# Reshaping an antibody against a DUF3135 protein

The surface this antibody covers is part helix and part loop, with lysines and arginines scattered around hydrophobic side chains and a tail ending in proline, valine and leucine. It belongs to a DUF3135 domain-containing protein from Saccharospirillaceae. Every structure and binding outcome here comes from computation, not experiment.

Target sequence: MSVTTWDPTQKPNHPELTRVRGWTAQAWPSADALVQLSDDDRHTLQAWITLDWTLWEPVISQLTASELVHLMQLMTLAEGHIGGCDAGAKSTVIHAFRQHKAKFGAPDKELVRWIKANTQNRFLPYGPVL

Starting antibody variable domains: VH: QVQLQQPGTDLVKPGASVKLSCKASGYTFTKGYMHWVKQRPGQGLEWIGNINLKAGSTNQNEKFKNKATLTVDKSSSTAYMHLSSLTSEDSAVYYCAIDDDDIQYWGQGTTLTVSS VL: DIVMTQSQKFMSTSVGDRVSVTCKASQNVEFFVAWYQQKPGQSPKALIYSLSERHSGVPDRFTGSGSGTDFTLTISDVQSEDLTEYFCEQAYSEPVTFGGGTKLEIK

Backbone model:
Amino acid sequence: MSVTTWDPTQKPNHPELTRVRGWTAQAWPSADALVQLSDDDRHTLQAWITLDWTLWEPVISQLTASELVHLMQLMTLAEGHIGGCDAGAKSTVIHAFRQHKAKFGAPDKELVRWIKANTQNRFLPYGPVL
Amino acid sequence: QVQLQQPGTDLVKPGASVKLSCKASGYTFTKGYMHWVKQRPGQGLEWIGNINLKAGSTNQNEKFKNKATLTVDKSSSTAYMHLSSLTSEDSAVYYCAIDDDDIQYWGQGTTLTVSS
Amino acid sequence: DIVMTQSQKFMSTSVGDRVSVTCKASQNVEFFVAWYQQKPGQSPKALIYSLSERHSGVPDRFTGSGSGTDFTLTISDVQSEDLTEYFCEQAYSEPVTFGGGTKLEIK
Repeated sequence: MSVTTWDPTQKPNHPELTRVRGWTAQAWPSADALVQLSDDDRHTLQAWITLDWTLWEPVISQLTASELVHLMQLMTLAEGHIGGCDAGAKSTVIHAFRQHKAKFGAPDKELVRWIKANTQNRFLPYGPVL
Repeated sequence: QVQLQQPGTDLVKPGASVKLSCKASGYTFTKGYMHWVKQRPGQGLEWIGNINLKAGSTNQNEKFKNKATLTVDKSSSTAYMHLSSLTSEDSAVYYCAIDDDDIQYWGQGTTLTVSS
Repeated sequence: DIVMTQSQKFMSTSVGDRVSVTCKASQNVEFFVAWYQQKPGQSPKALIYSLSERHSGVPDRFTGSGSGTDFTLTISDVQSEDLTEYFCEQAYSEPVTFGGGTKLEIK
């Protein structure tokens, strides 16, 4: 019988709908809004922001159009301002953008411009194209 | 509307260097990336790298790291690719392309011939 | 580097047919696959990005599909202007890499 150490800080390796809805209940218009994130929120973002579509799909598929916009805002700002959230081509923003386009139509051009203005990630929001 | 103008041909000798240009009209260099792509018959398409049109930072294919240097001149809306130590393997068509939103614009390509 | 393989260099088809061009990636590239058309003497033209999304102005007879490592460009109701060369491309991981191309020819 091996001894197993339980770690109370261990997070699930999949997004959780209730938590994501808590974050996306509000807009994230600028980096100033990030001050309201707890340390636990920041660690959770670090763990989730690069997860692939198979892990995100059960949550993202249930979000409303406004919740998807808020998720894109939050994750865009997280990549730029929270250490350990560099996401590149694996960014959750890309998943949310694709879902919004598929289910609710193309996001507003103003949102696209805002995302591009608030990121150094060349893949946002469309994903790798070339 | 948007056009990327490249010289049609350039003939150079082995060992020399060349600076290929890609001039944009109808597009200002305030966002986006200029990509460079090499095409030889039988070799297909090869991505050389890109340059951020606002910041001037680059991402390059390691294969071309010591061959190609990418720069931009925002005042003339022109991107440049400097190719050094030319050999016959560098003879190819070189395209520039802008990837802006979900639209791509391609230059018509410069045919570079390296011949003694 | 991720290798994109188009195993058929040439395919014969007729106007009005349905044809499928295939591409295989050497590792999982998720949905970060694009398709390009290139006519002789012209630059590549982007058709499909993100696996299945058509670029603006691309006819709906062009559809992209697949998953993971196996990808297909399907052309329904082939037109005479479609009888040219097609390349797949992955942009999941740098460097961006292209397939070797598939030329569609008149049967």

Numbering runs sequentially along each chain, with no antibody scheme applied. At the start, both chains touch the target's tail, P128 to L130, while light E53 and light E94 form salt bridges with target K101 and R122.

## Round 1: heavy D to W at position 101

Is complex formation favored or disfavored by tryptophan in CDR-H3? Neither: predicted binding is about the same, and the starting design remains the running best.

Heavy D101 rests against target Y126. The larger tryptophan keeps that contact, reaches target K109, V112 and K116, and hydrogen-bonds to Y126 through its own backbone. The contacts do not explain why this brings no gain.

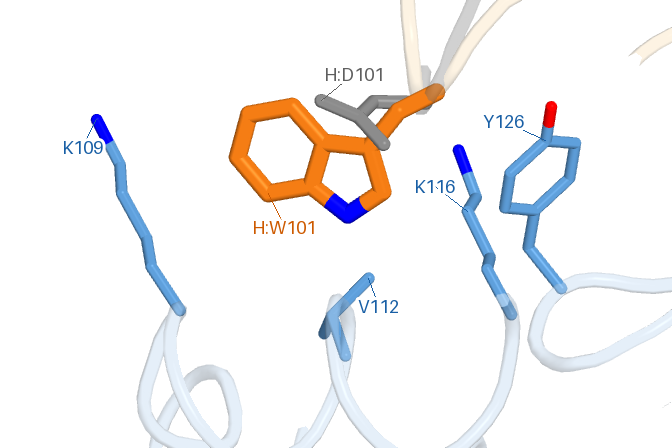
Heavy D to W at position 101 beside target K109, V112, K116 and Y126, with the old side chain gray, the new one orange and the target's residues blue. Each close-up shows one of several predicted models, with close polar atoms joined by dashes; the discussion ignores those that don't recur across predictions.

## Round 2: light E to D at position 30

Should this shorter acid in CDR-L1 be avoided? Not necessarily: it is predicted to be neutral, so the running best stands.

Light E30 sits near a like charge, target D52. Aspartate instead touches target W53 and hydrogen-bonds to its backbone. Nearby, light F32 loses contact with target G127, so gains and losses may cancel.

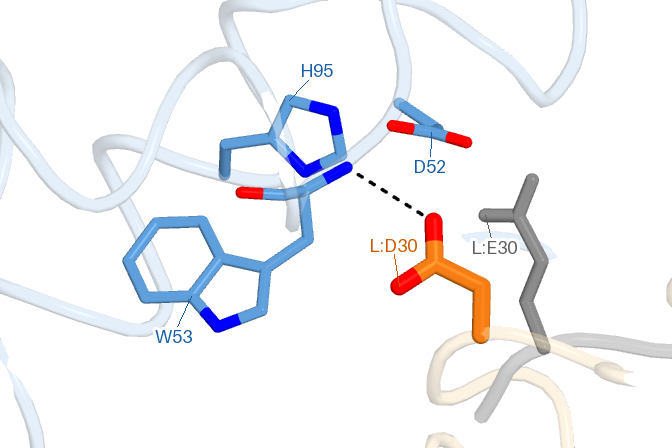
Light E to D at position 30, with target D52, W53 and H95.

## Round 3: light E to D at position 53

Is the same shortening in CDR-L2 a favorable change? Yes, predicted binding improves, and light D53 joins the running best.

Both acids form a salt bridge with target K101. Aspartate has less flexibility to give up on binding, which might help, but the contacts themselves show no difference.

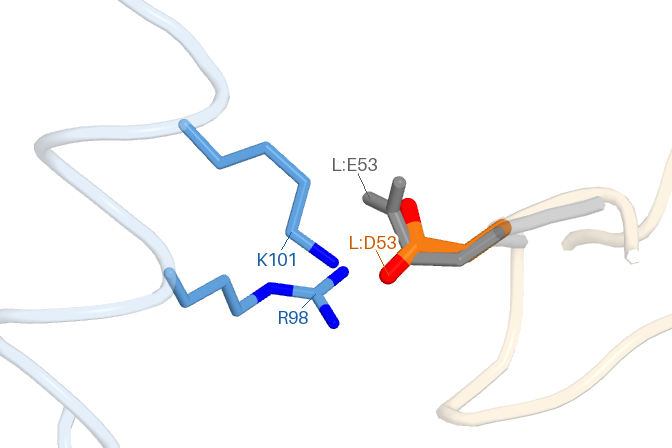
Light E to D at position 53, with target R98 and K101.

## Round 4: heavy Y to F at position 33

Can a variant with phenylalanine here in CDR-H1 out-bind the running best? No, it is predicted to fall short and is set aside.

Either ring lies against target R122, and light Y49 even gains contact with target Y126. The replacement removes only a hydroxyl, and no lost contact accounts for the drop.

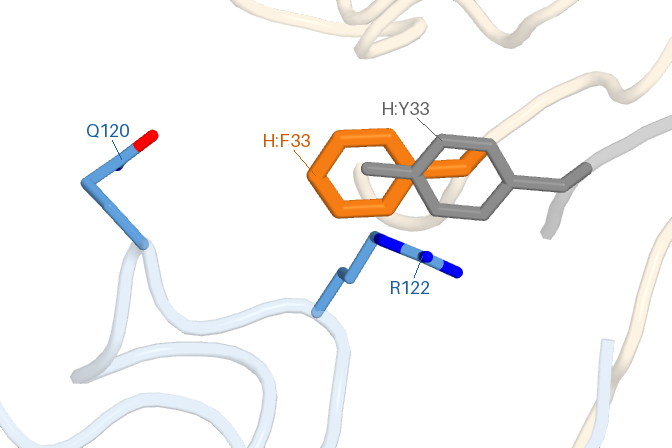
Heavy Y to F at position 33, with target Q120 and R122.

## Round 5: light A to M at position 91 and V to I at position 96

Do these CDR-L3 replacements favor or disfavor the complex? They strongly disfavor it in the prediction, and neither is kept.

Light A91 fits against target P128 and L130, and light V96 also meets L130. With both enlarged, the antibody cannot be placed reliably on the target. Crowding around the tail is plausible, though neither replacement can be blamed alone.

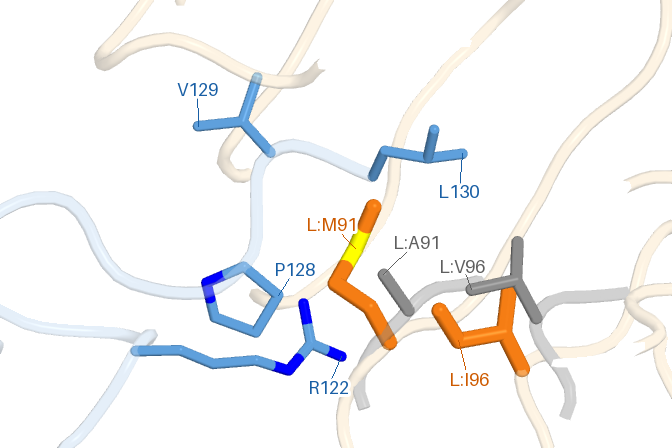
Light A to M at position 91 and V to I at position 96, with target R122, P128, V129 and L130.

## Round 6: heavy Y to F at position 33 and A to F at position 55

Should this pair of phenylalanines be avoided? In this setting, yes: predicted binding drops sharply, and the running best is unchanged.

Beforehand, heavy Y33 touches target R122, while heavy A55 in CDR-H2 has no consistent partner. The variant yields no trustworthy bound arrangement, leaving no new contacts to interpret.

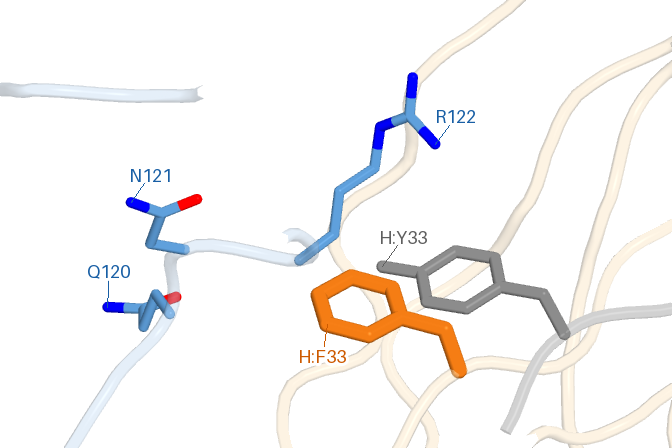
Heavy Y to F at position 33, with target Q120, N121 and R122.

## Round 7: heavy D to Y at position 101 and light H to F at position 55

Are these aromatic replacements favorable for binding? Yes, the predicted gain is large, and both are carried forward.

In the running best, heavy D101 pairs with target K116 and touches Y126. Tyrosine gives up the salt bridge to settle among target F97, K109, V112 and Y126. It hydrogen-bonds to the backbone of target P107, while its own backbone bonds to Y126.

In CDR-L2, light H55 only grazes target V129, whereas phenylalanine presses against it. Elsewhere, heavy Y33 loses contact with target R122. Both new rings plausibly cover hydrophobic surface, but this round cannot divide the credit.

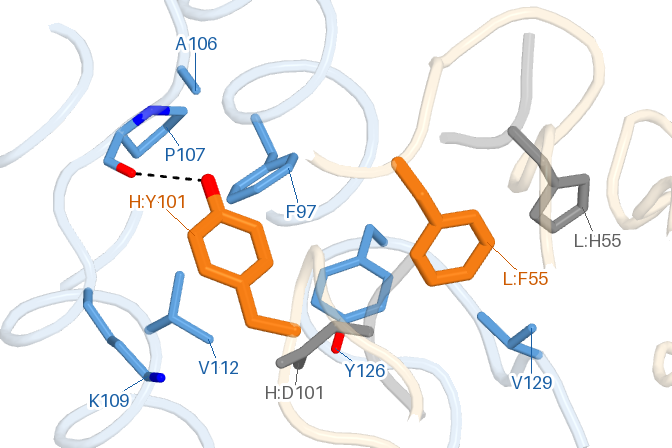
Heavy D to Y at position 101 and light H to F at position 55, with target F97, P107, K109, V112, Y126 and V129.

## Round 8: heavy K to I at position 31, Y to F at position 33 and Y to D at position 101

Can this triple variant out-bind the running best? No, its computed binding is weaker, and it is dropped.

Heavy K31 only brushes target R113, while isoleucine lies against R113 and K116. Heavy F33 restores contact with target R122. Heavy D101 forms a salt bridge with target K109 and still touches V112, but loses F97, P107 and Y126. Those losses may outweigh the CDR-H1 gains.

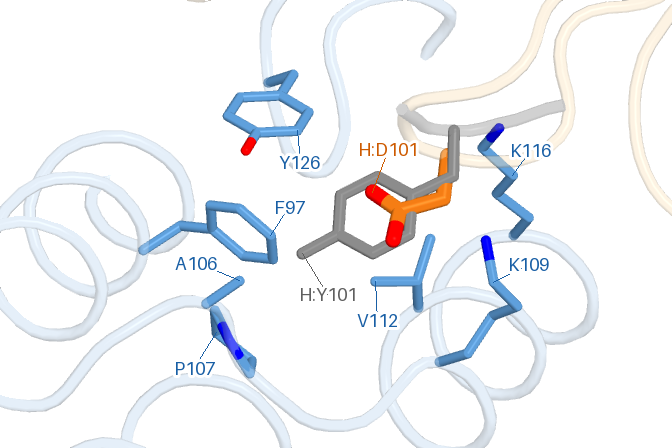
Heavy Y to D at position 101, with target F97, P107, K109, V112 and Y126.

## Round 9: heavy Y to F at position 33, A to F at position 55 and S to N at position 57

Is complex formation favored or disfavored by this trio? Favored: predicted binding improves, and all three enter the running best.

None of the old side chains holds a steady target contact. Now heavy F33 meets target N121 and R122, heavy F55 covers target N118, T119 and Q120, and heavy N57 touches Q120 and hydrogen-bonds to its backbone. Heavy N52 adds a bond to the backbone of target T119.

The same phenylalanines fare badly in round 6. The asparagine, the round 7 replacements or both may be what lets them settle here.

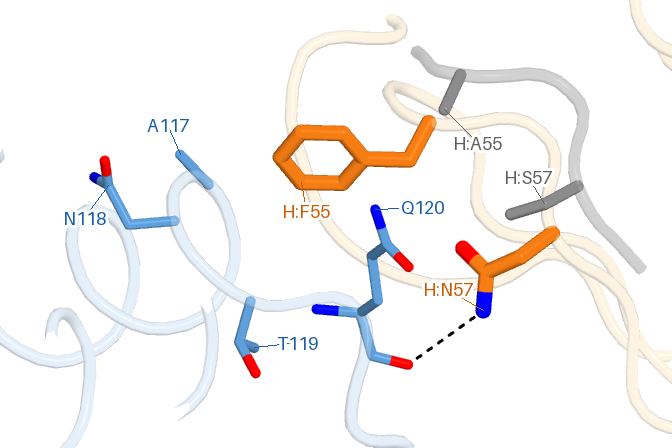
Heavy A to F at position 55 and S to N at position 57 beside target A117 through Q120, with the old binder laid onto the new pose.

## Round 10: heavy F to E at position 33 and light F to Y at position 32

Should these more polar side chains be avoided? As a pair, yes: modelled binding falls steeply, and both are discarded.

Despite its opposite charge to target R122, heavy E33 finds no stable partner, forfeiting the ring's contacts with N121 and R122. In CDR-L1, light Y32 retains target F123, G127 and P128, adds I94 and hydrogen-bonds to the backbone of A89. The glutamate looks the likelier cause, although it is not tested alone.

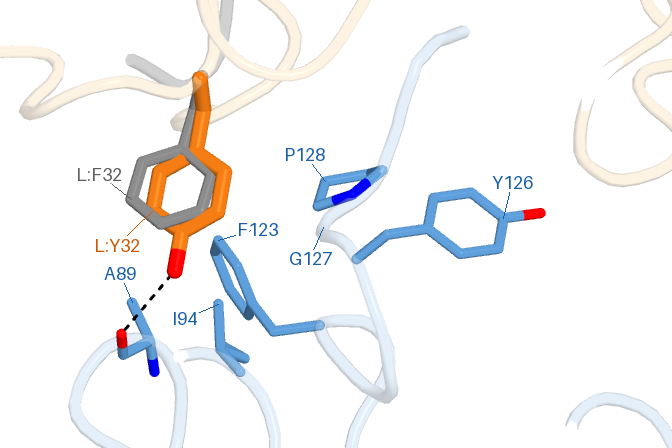
Light F to Y at position 32, with target A89, I94, F123, G127 and P128.

## Round 11: heavy Y to D at position 101

Is a return to aspartate, on its own, favorable? No, predicted binding is far weaker, so tyrosine stays.

Aspartate still touches target K109 and keeps the bond from its backbone to target Y126. Gone are the packing against target F97, V112 and Y126 and the hydrogen bond to P107. This isolates the tyrosine's value. Since tryptophan merely ties with aspartate in the starting design, a well-placed hydroxyl on the ring may matter more than bulk.

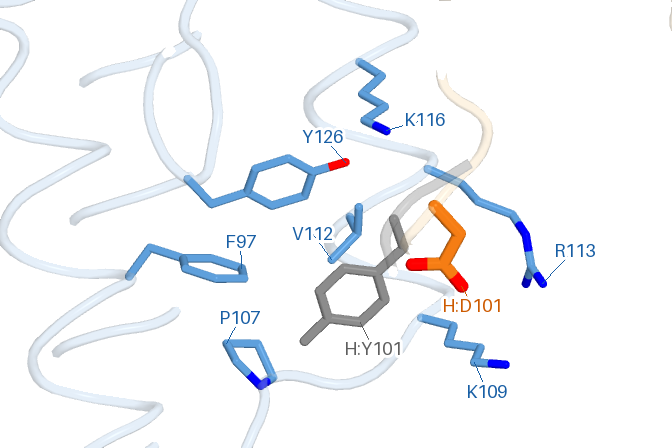
Heavy Y to D at position 101, with target F97, P107, K109, V112 and Y126.

## Round 12: light F to Y at position 32, E to D at position 89 and S to P at position 93

Can this light-chain variant out-bind the running best? No, it is expected to bind less well and is not kept.

Light Y32 holds target F123 but trades G127 and P128 for V129. In CDR-L3, light D89 loses a faint contact with target V129, and light P93 loses one with target R122. Heavy Y101 also loses its hydrogen bonds, suggesting that the disturbance spreads across the interface.

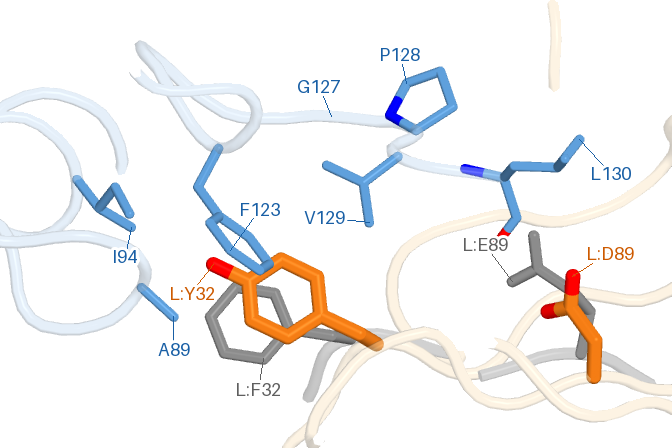
Light F to Y at position 32 and E to D at position 89, with target F123 and G127 through L130.

## Round 13: heavy N to G at position 57, heavy D to E at position 100 and light V to A at position 96

Does this combination favor or disfavor the complex? It is predicted to disfavor it heavily, and the running best stands.

Heavy E100 preserves the aspartate's salt bridge with target R113. Heavy G57, however, loses the hydrogen bond to target Q120, and light A96 scarcely reaches target L130. Heavy Y101 also loses its bond to target P107. Trimming the two side chains probably loosens the fit.

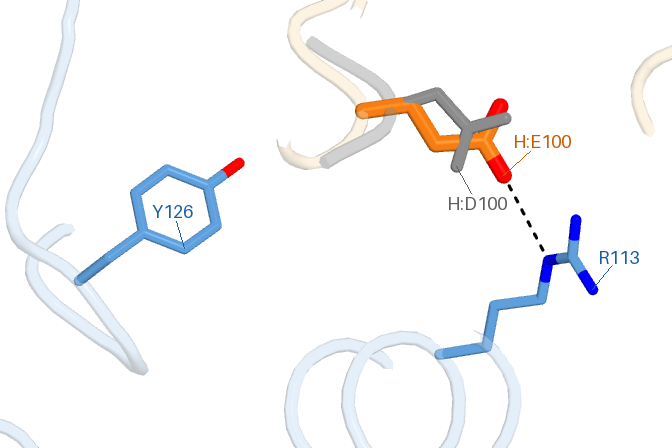
Heavy D to E at position 100, with target R113 and Y126.

## Round 14: heavy F to P at position 33, heavy D to Y at position 99 and light F to V at position 55

Should this set be avoided? Yes, predicted binding is much weaker, and none of it is retained.

Heavy Y99 touches target V129, as the aspartate does, and adds L130. But heavy P33 lets go of target N121 and R122, and light V55 no longer reaches V129. The antibody shifts, and heavy K31 loses target R113, K116 and A117. Removing both phenylalanines may be responsible, though the bulky new tyrosine could contribute.

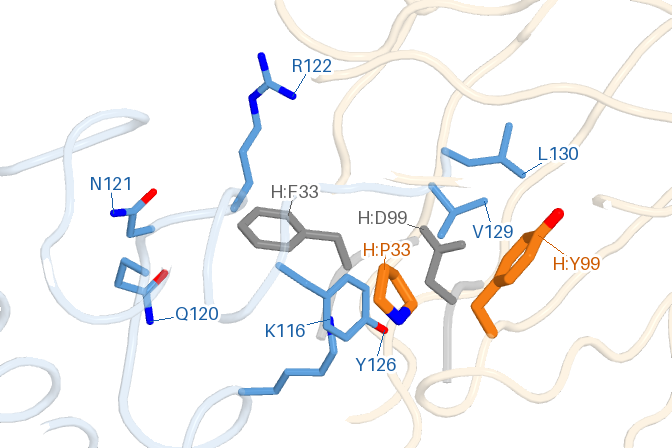
Heavy D to Y at position 99 and F to P at position 33, with target N121, R122, V129 and L130.

## The resulting design

The overall best is the round 9 design, with a confidently modelled interface and far better predicted binding than the start. Its new residues are heavy F33, F55, N57 and Y101, and light D53 and F55.

Final sequences: VH: QVQLQQPGTDLVKPGASVKLSCKASGYTFTKGFMHWVKQRPGQGLEWIGNINLKFGNTNQNEKFKNKATLTVDKSSSTAYMHLSSLTSEDSAVYYCAIDDYDIQYWGQGTTLTVSS VL: DIVMTQSQKFMSTSVGDRVSVTCKASQNVEFFVAWYQQKPGQSPKALIYSLSDRFSGVPDRFTGSGSGTDFTLTISDVQSEDLTEYFCEQAYSEPVTFGGGTKLEIK

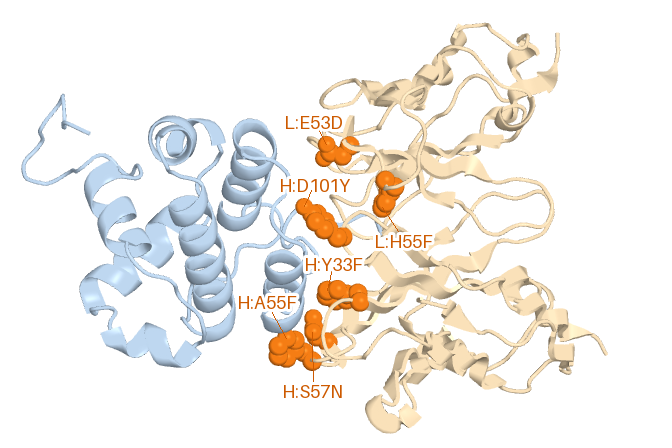
The whole final complex, with the target pale blue, the binder pale orange and side chains that differ from the start as orange spheres.

## What this target wants

The predictions most clearly favor tyrosine at heavy 101, with its ring among target F97, V112 and Y126 and a hydrogen bond to P107. They also prefer the shorter acid at light 53, facing target K101.

Other preferences rest on grouped replacements. Around the target's tail, the favored arrangement has phenylalanine at light 32 and 55, with compact alanine and valine at light 91 and 96. Along target N118 to R122, it has phenylalanine at heavy 33 and 55 together with a hydrogen-bonding asparagine at heavy 57.

The predictions argue against returning heavy 101 to aspartate, enlarging light 91 and 96 together, or introducing the heavy-chain phenylalanines without their accompanying replacements. They also disfavor the combinations that strip the ring from heavy 33, put tyrosine at light 32, or shrink heavy 57 and light 96.